Designing a minibinder against LptC

A site made largely of β-strands poses a double chemical problem: exposed backbone groups need hydrogen-bond partners, while the nonpolar side chains between them need cover from water. Here the site belongs to LptC, the periplasmic protein of the LPS export ABC transporter, from a Campylobacterota bacterium. All structures and binding effects below come from calculation, not experiment.

Target sequence: MSVALTVKITNDSILKKVPTTELEFTDTTFTEVDTNKTIGVSYGTYGVRDKGVLTVENFRYHNDSIKLLRSKIAIYKGDKVYLNHDVVFNQKEGSDYYTQHAVYDKRKGILDVTTPFKAIMGKNIMHGDTLRYWTQTKKAYATNVDAIVYTKEK

Starting binder, 70 residues: MLNFVFFAVILHTDRMYKLTIKDGELIIRDADGEIIGVLSDVESISFEELAEALEKAYDYYKENGEPLIQ

Backbone model:
Amino acid sequence: MSVALTVKITNDSILKKVPTTELEFTDTTFTEVDTNKTIGVSYGTYGVRDKGVLTVENFRYHNDSIKLLRSKIAIYKGDKVYLNHDVVFNQKEGSDYYTQHAVYDKRKGILDVTTPFKAIMGKNIMHGDTLRYWTQTKKAYATNVDAIVYTKEK
Amino acid sequence: MLNFVFFAVILHTDRMYKLTIKDGELIIRDADGEIIGVLSDVESISFEELAEALEKAYDYYKENGEPLIQ
Repeated sequence: MSVALTVKITNDSILKKVPTTELEFTDTTFTEVDTNKTIGVSYGTYGVRDKGVLTVENFRYHNDSIKLLRSKIAIYKGDKVYLNHDVVFNQKEGSDYYTQHAVYDKRKGILDVTTPFKAIMGKNIMHGDTLRYWTQTKKAYATNVDAIVYTKEK
Repeated sequence: MLNFVFFAVILHTDRMYKLTIKDGELIIRDADGEIIGVLSDVESISFEELAEALEKAYDYYKENGEPLIQ
């Protein structure tokens, strides 16, 4: 694993690009801890921190309440992680959720899905317009849900 | 008569149900579109909770021949 700080300078006429990034990294894992305990683990293939905002590409995250949360882009700002493009949330109970945009509030443990989503558990499929999921209680509220659910008859 | 028995056996492996939630109301339909349950004030929409609601509605419908209304 490597961390790289990159400054780009053009080779043509001289307008020097002033470095504006505080940190740039590749293939880096960040472990968030509080006192003696791990709060969560994040990973990205590329990231830039600038002016208090961390932008991560090919983002993956897990903690005690979340099996896996991933997206193409994640933006850390304050206590929130803004997730954009190809967002996937794998619940520990085996349900997988797919959407394009979501916001995870790390302090409150709330995942807000703000674009239409699909959820899958085995053969069961659910679609909805929005979803708010409390990661600690595993409760979820959604709007305009359509689901196909299968049962076995004996 | 043999075709009827054979057809019935095929239909009992996995049963498909359609569940919709709009304005806090969960409507449960069987594969033919017939309503077998209507539940109001739905608090959560996890697959586990939808499956529980479905089982309750199915059992009630099977025993009573009418939709579960709650």

In the starting model, binder residues 15 to 21 pair backbone to backbone with target residues 145 to 151. The binder's Ile45 loop lies against target Ala140, and its second helix presents Phe47, Leu54 and Tyr58. Each trial alters the current lead, initially this design, and is compared with it.

1. Q: What do p.Leu50Val and p.Tyr58Met, both in the binder's second helix, do together?

A: Predicted affinity falls sharply. Binder Tyr58 originally hydrogen-bonds to and rests against target Glu153, while Leu50 grazes target Met126 and Ala147. The variant cannot be placed reliably, so its contacts are unknown and neither change can be singled out. The starting design stays.

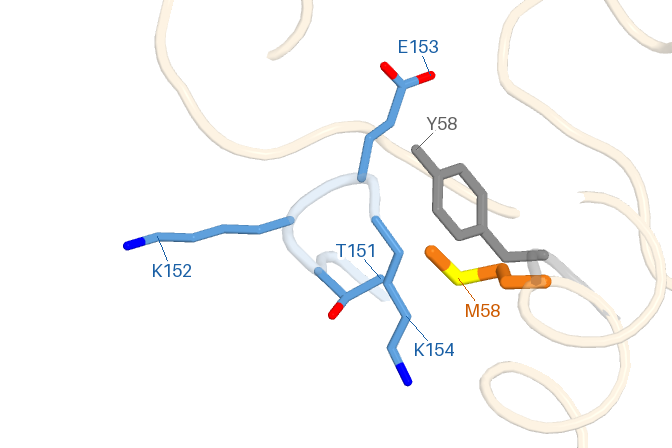
The p.Tyr58Met change, old side chain gray and new orange, beside target Thr151, Lys152, Glu153 and Lys154 in blue. Throughout, dashed lines are the polar contacts of just the one model drawn; the discussion ignores those that don't recur across predictions.

2. Q: How does the binder fare with the loop changes p.Asp14Pro and p.Ile45Thr?

A: The modelled interaction gets much stronger, and this becomes the current lead. Binder position 14 trades a salt bridge with target Lys123 for added contact with target Glu153, still touching Tyr150. Binder Thr45 gives up isoleucine's nonpolar contacts, but its hydroxyl bonds to the backbone of target Ala140 and Ala142. A stiffer proline loop and better-satisfied backbone groups may both help, though their shares are unknown.

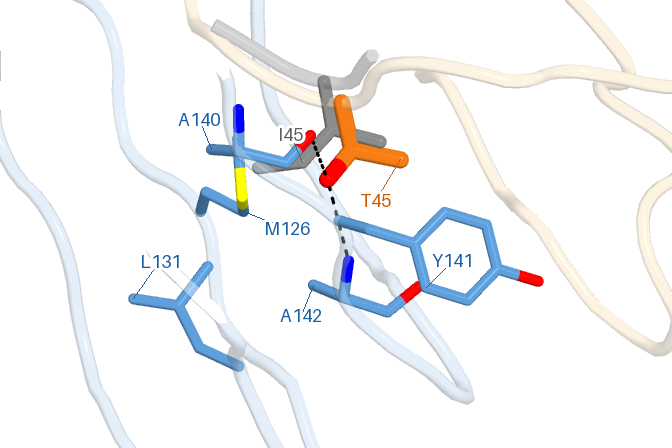
The p.Ile45Thr change among target Met126, Leu131, Ala140, Tyr141 and Ala142.

3. Q: What follows from p.Lys22Tyr in the binder's first strand?

A: The calculation disfavors it, and lysine stays. Tyrosine lies against target Asn144, which lysine only brushes, but binder Glu55 stops resting on target Thr151. An aromatic ring may gain too little from a polar amide to offset adjustments elsewhere.

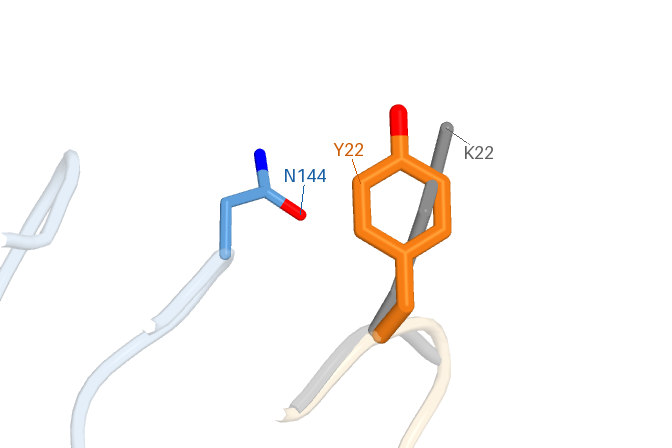
The p.Lys22Tyr change beside target Asn144.

4. Q: What about p.Ile21Gln, next door on that strand?

A: Predicted affinity is essentially unchanged, so the change is not kept. Glutamine preserves isoleucine's contacts with target Val145 and adds hydrogen bonds to the backbone of target Ala142 and Asn144. Binder Arg15 and Ser44 lose hydrogen bonds, however, which may cancel the gain.

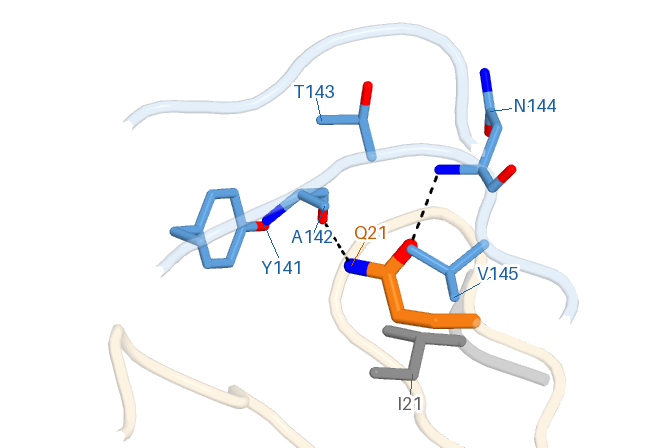
The p.Ile21Gln change with target residues Tyr141 through Val145.

5. Q: What happens when the second helix carries p.Phe47His and p.Glu48Thr?

A: The modelled interaction gets far weaker, and both are discarded. Binder Phe47 nestles among target Ser95, Ala119, Ile120, Met121, Asn124, Ile125 and Met126, whereas Glu48 only skims the surface. Neither replacement holds a lasting contact, and the binder shifts. Smaller, more polar histidine probably suits this largely nonpolar patch poorly, although the pair does not isolate it.

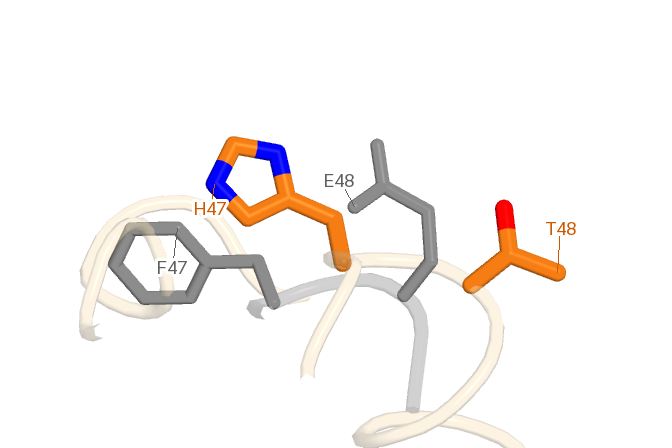
The p.Phe47His and p.Glu48Thr changes, with the old binder overlaid on the new pose and no target residue near enough to draw.

6. Q: How do p.Lys22Ile in the strand and p.Ser44Trp in a loop combine?

A: They are strongly disfavored by the calculation and dropped. Binder position 22 still hardly reaches target Asn144. Binder Ser44 hydrogen-bonds to the backbone of target Ala140; tryptophan instead pairs backbones with it and covers target Met126, Ala140 and Ala142. Binder Thr45 loses its bonds there, suggesting that the bulky newcomer displaces a useful neighbor.

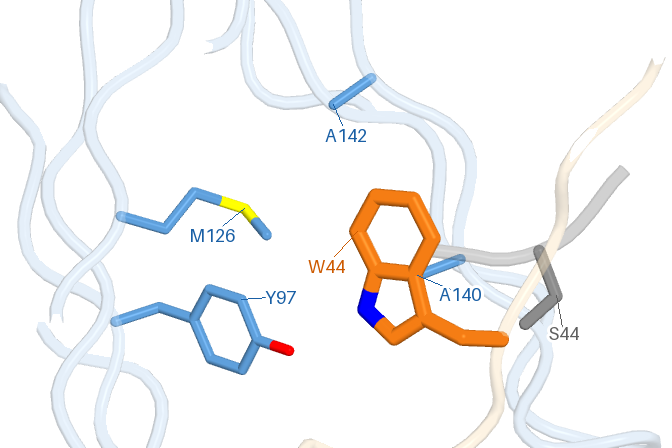
The p.Ser44Trp change near target Tyr97, Met126, Ala140 and Ala142, with the old binder overlaid on the new pose.

7. Q: What is the effect of p.Ile21Leu in the strand?

A: Predicted affinity rises, and Leu21 joins the current lead. Both isomers pair with and lean on target Val145, so the visible difference lies nearby. Binder Thr45 moves its backbone pairing from target Ala140 to Ala142 and reaches Val145, while binder Ser46 meets target Tyr141. Leucine's different branching may let this loop settle more comfortably.

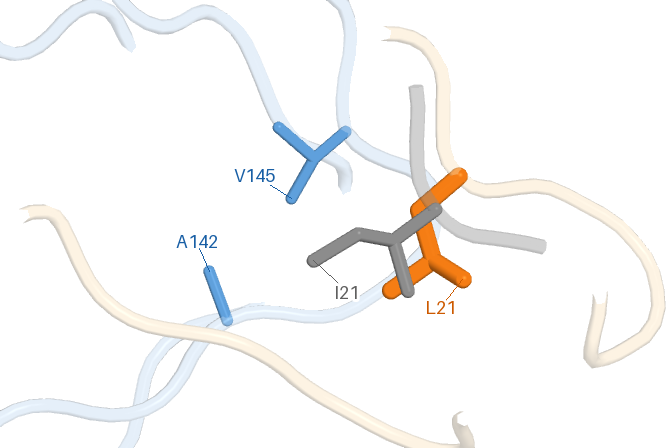
The p.Ile21Leu change beside target Ala142 and Val145.

8. Q: What results from p.Pro14Glu in the loop plus p.Tyr17Asp in the strand?

A: Predicted affinity falls steeply, and the current lead stands. Binder Pro14 lies against target Tyr150 and Glu153, and binder Tyr17 pairs with target Val149. In the variant the binder moves, and both new acids contact target Lys138, Glu14 through a salt bridge. That charge pairing apparently cannot replace the original strand alignment.

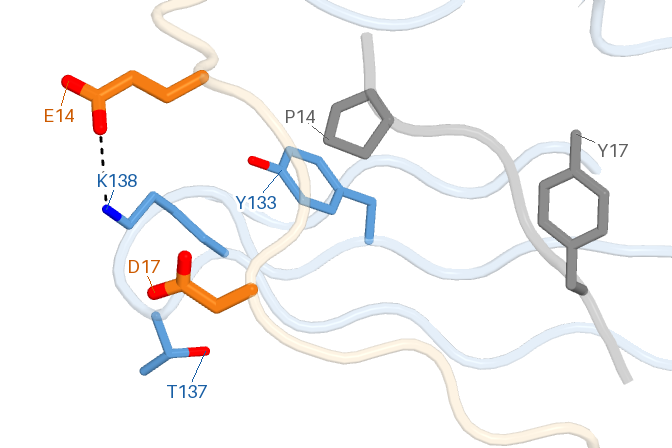
The p.Pro14Glu and p.Tyr17Asp changes near target Tyr133, Thr137 and Lys138, with the old binder overlaid on the new pose.

9. Q: How does the calculation treat p.Leu50Met in the second helix?

A: The modelled interaction holds about level, and leucine remains. Leucine touches target Val149, while flexible methionine also reaches target Met126, Val145 and Ala147. The contacts do not explain why this wider nonpolar coverage brings no gain.

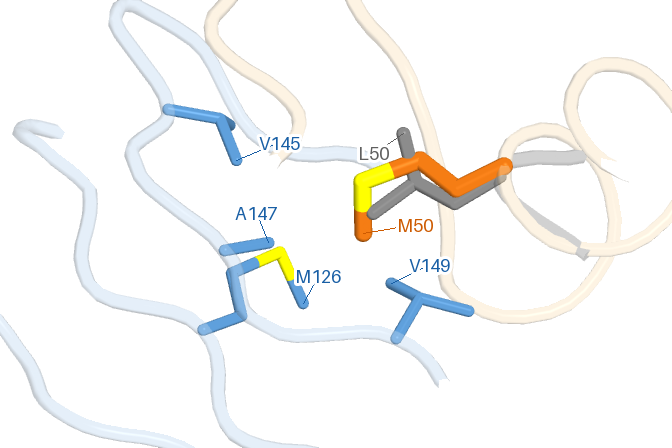
The p.Leu50Met change among target Met126, Val145, Ala147 and Val149.

10. Q: What do p.Thr13Gly in the loop and p.Lys18Thr in the strand do?

A: The calculation heavily disfavors them, so neither is kept. Both positions are marginal before and after: binder Gly13 now brushes target Glu153, and binder Thr18 grazes target Ile148 as well as Ala147. Binder Thr20 swaps packing for a hydrogen bond with target Asp146. These small differences leave the large loss unexplained, though glycine could loosen the loop.

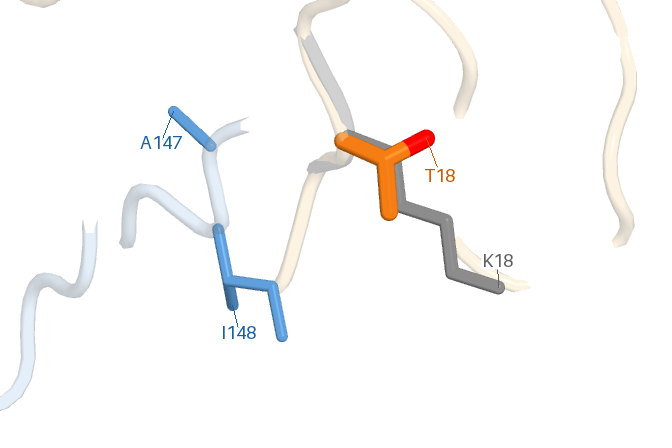
The p.Lys18Thr change beside target Ala147 and Ile148.

11. Q: What comes of p.Leu54Phe in the second helix?

A: The modelled interaction becomes much weaker, and leucine stays. Leucine sits on target Val149, but phenylalanine lands on target Thr151. Binder Leu50 also loses Val149, and binder Glu49 releases target Tyr141. The larger, rigid ring plausibly stops the helix from seating closely.

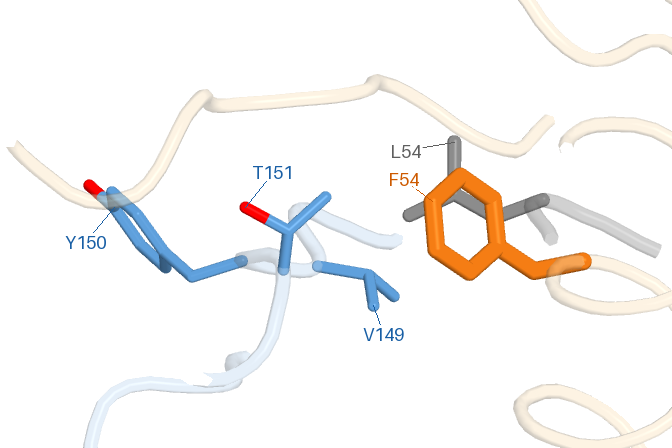
The p.Leu54Phe change with target Val149, Tyr150 and Thr151.

12. Q: What does the strand change p.Tyr17Asp do alone?

A: It brings a large fall in predicted affinity and is rejected. Binder Tyr17 pairs backbones with target Val149 and covers Thr151; with aspartate, no dependable bound arrangement emerges. A short, charged residue that favors strands poorly may undermine both roles. This change could by itself account for the loss in trial 8.

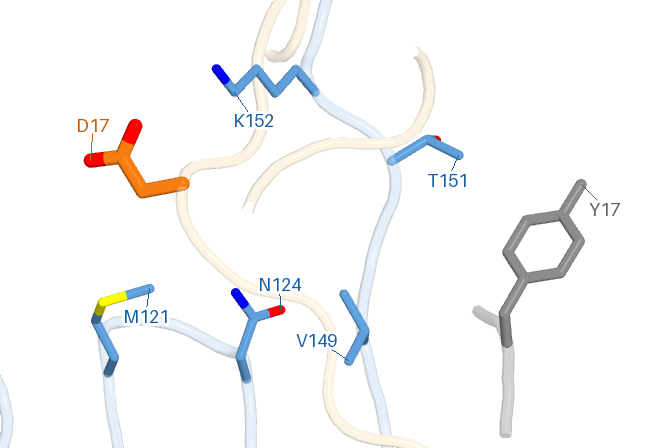
The p.Tyr17Asp variant overlaid on the earlier pose, near target Met121, Asn124, Val149, Thr151 and Lys152.

13. Q: How does the loop change p.Pro14Glu fare alongside p.Glu55Asp in the helix?

A: The modelled interaction gets weaker, and the pair is set aside. Binder Glu14 exchanges proline's contacts with target Tyr150 and Glu153 for a salt bridge to target Lys123. Binder Asp55 hydrogen-bonds to target Thr151, where glutamate holds no lasting contact in the current lead. But the binder shifts, losing backbone hydrogen bonds at Arg15 and Thr45, which may outweigh the additions.

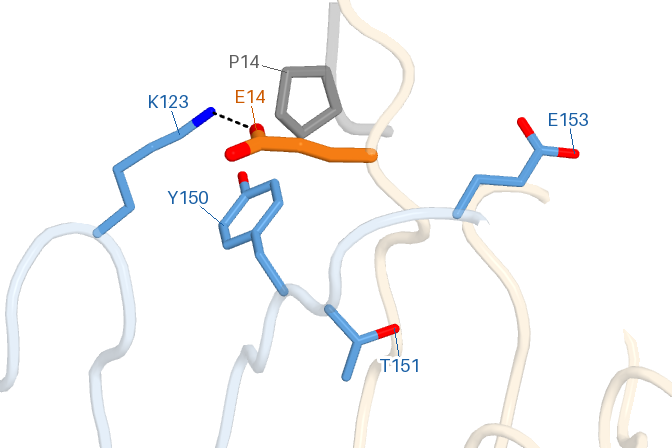
The p.Pro14Glu change with target Lys123, Tyr150, Thr151 and Glu153.

14. Q: What happens with p.Leu19Val in the strand?

A: Predicted affinity stays about the same, and the current lead is retained. Valine keeps the backbone bond to target Ala147 but loses leucine's contact with target Val149, while binder Leu50 picks up target Met126. The backbone pairing may matter more here than leucine's extra reach.

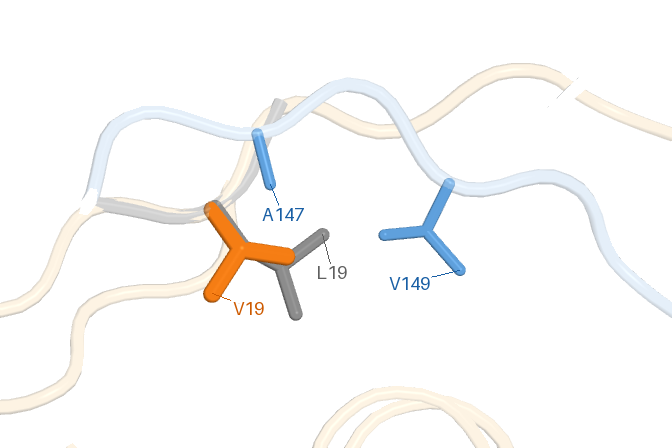
The p.Leu19Val change beside target Ala147 and Val149.

15. Q: What if the strand takes both p.Leu19Arg and p.Leu21Val?

A: The pair is strongly disfavored by the calculation and is not kept. The binder's leucines pair with target Ala147 and Val145 and cover Val149 and Val145, whereas the variant has no trustworthy placement. Arginine's charge beside this nonpolar stretch is a plausible cause, but the shorter Val21 may contribute.

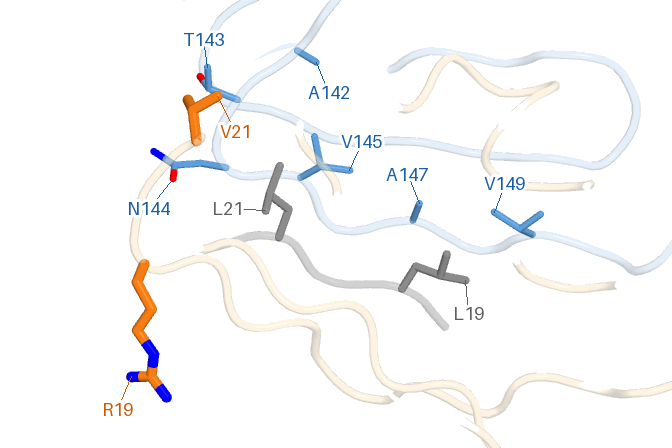
The p.Leu19Arg and p.Leu21Val variant overlaid on the earlier pose, near target Ala142 through Val145, Ala147 and Val149.

16. Q: What is the result of p.Phe47Ala in the second helix?

A: Predicted affinity falls a long way, so phenylalanine stays. Alanine keeps none of the ring's contacts around target Met121 and Met126. The binder moves, and its Thr45 and Ser46 lose contacts too. This single change supports the inference that the ring anchors both helix and adjoining loop.

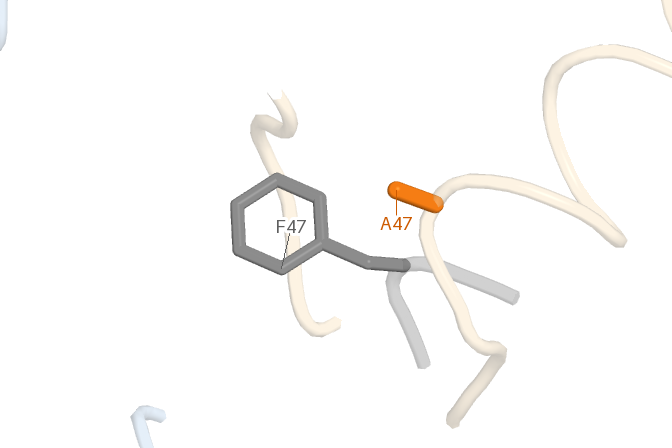
The p.Phe47Ala change, with the old binder overlaid on the new pose and no target residue near enough to draw.

17. Q: How does p.Glu49Gln in the same helix fare?

A: The modelled interaction is about as strong as before, and glutamate is retained. Glutamine still rests against target Tyr141 but lacks glutamate's hydrogen bond to it. That bond seems to add little, perhaps because water competes for it.

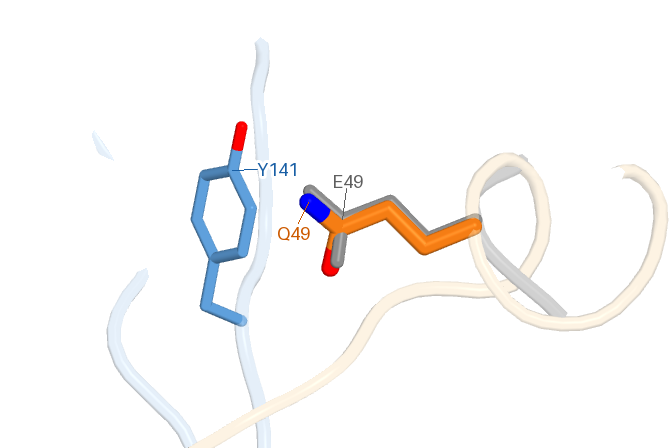
The p.Glu49Gln change beside target Tyr141.

The best design overall comes from trial 7 and carries p.Asp14Pro, p.Ile21Leu and p.Ile45Thr. Its predicted affinity is far above that of the start, and its interface is modelled with confidence.

Final binder: MLNFVFFAVILHTPRMYKLTLKDGELIIRDADGEIIGVLSDVESTSFEELAEALEKAYDYYKENGEPLIQ

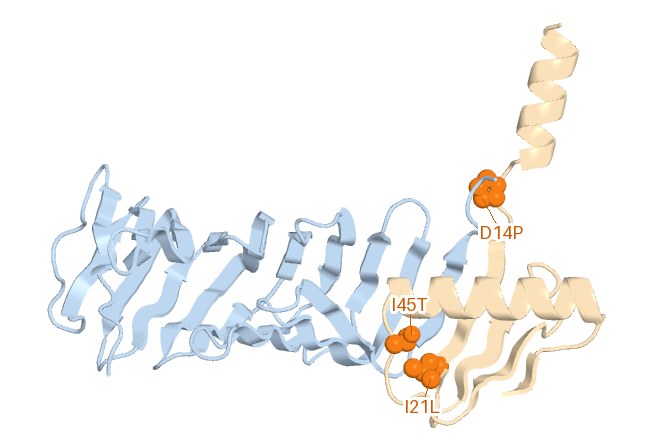
The final complex, target pale blue and binder pale orange, with side chains that differ from the start as orange spheres.

The predictions favor a binder that pairs its backbone with target residues 145 to 151 and covers the neighboring nonpolar surface. On the binder's strand, they favor tyrosine over aspartate at 17, accept leucine or valine at 19, and prefer leucine at 21. In its loops, Pro14 and Thr45 are favored as a pair, with proline against target Tyr150 and threonine bonded to the backbone of target Ala142. On its helix, they favor a large nonpolar ring at 47 for the patch around target Met121 and Met126, leucine or methionine at 50, and leucine at 54 against target Val149.

The calculations argue against shrinking binder Phe47, putting aspartate at 17, or placing aromatic rings at 22 or 54. Paired changes also cast suspicion on arginine at 19, tryptophan at 44, and glycine at 13 with threonine at 18. Extra hydrogen bonds and salt bridges bring no predicted gain in these trials when the binder shifts its whole position to make them.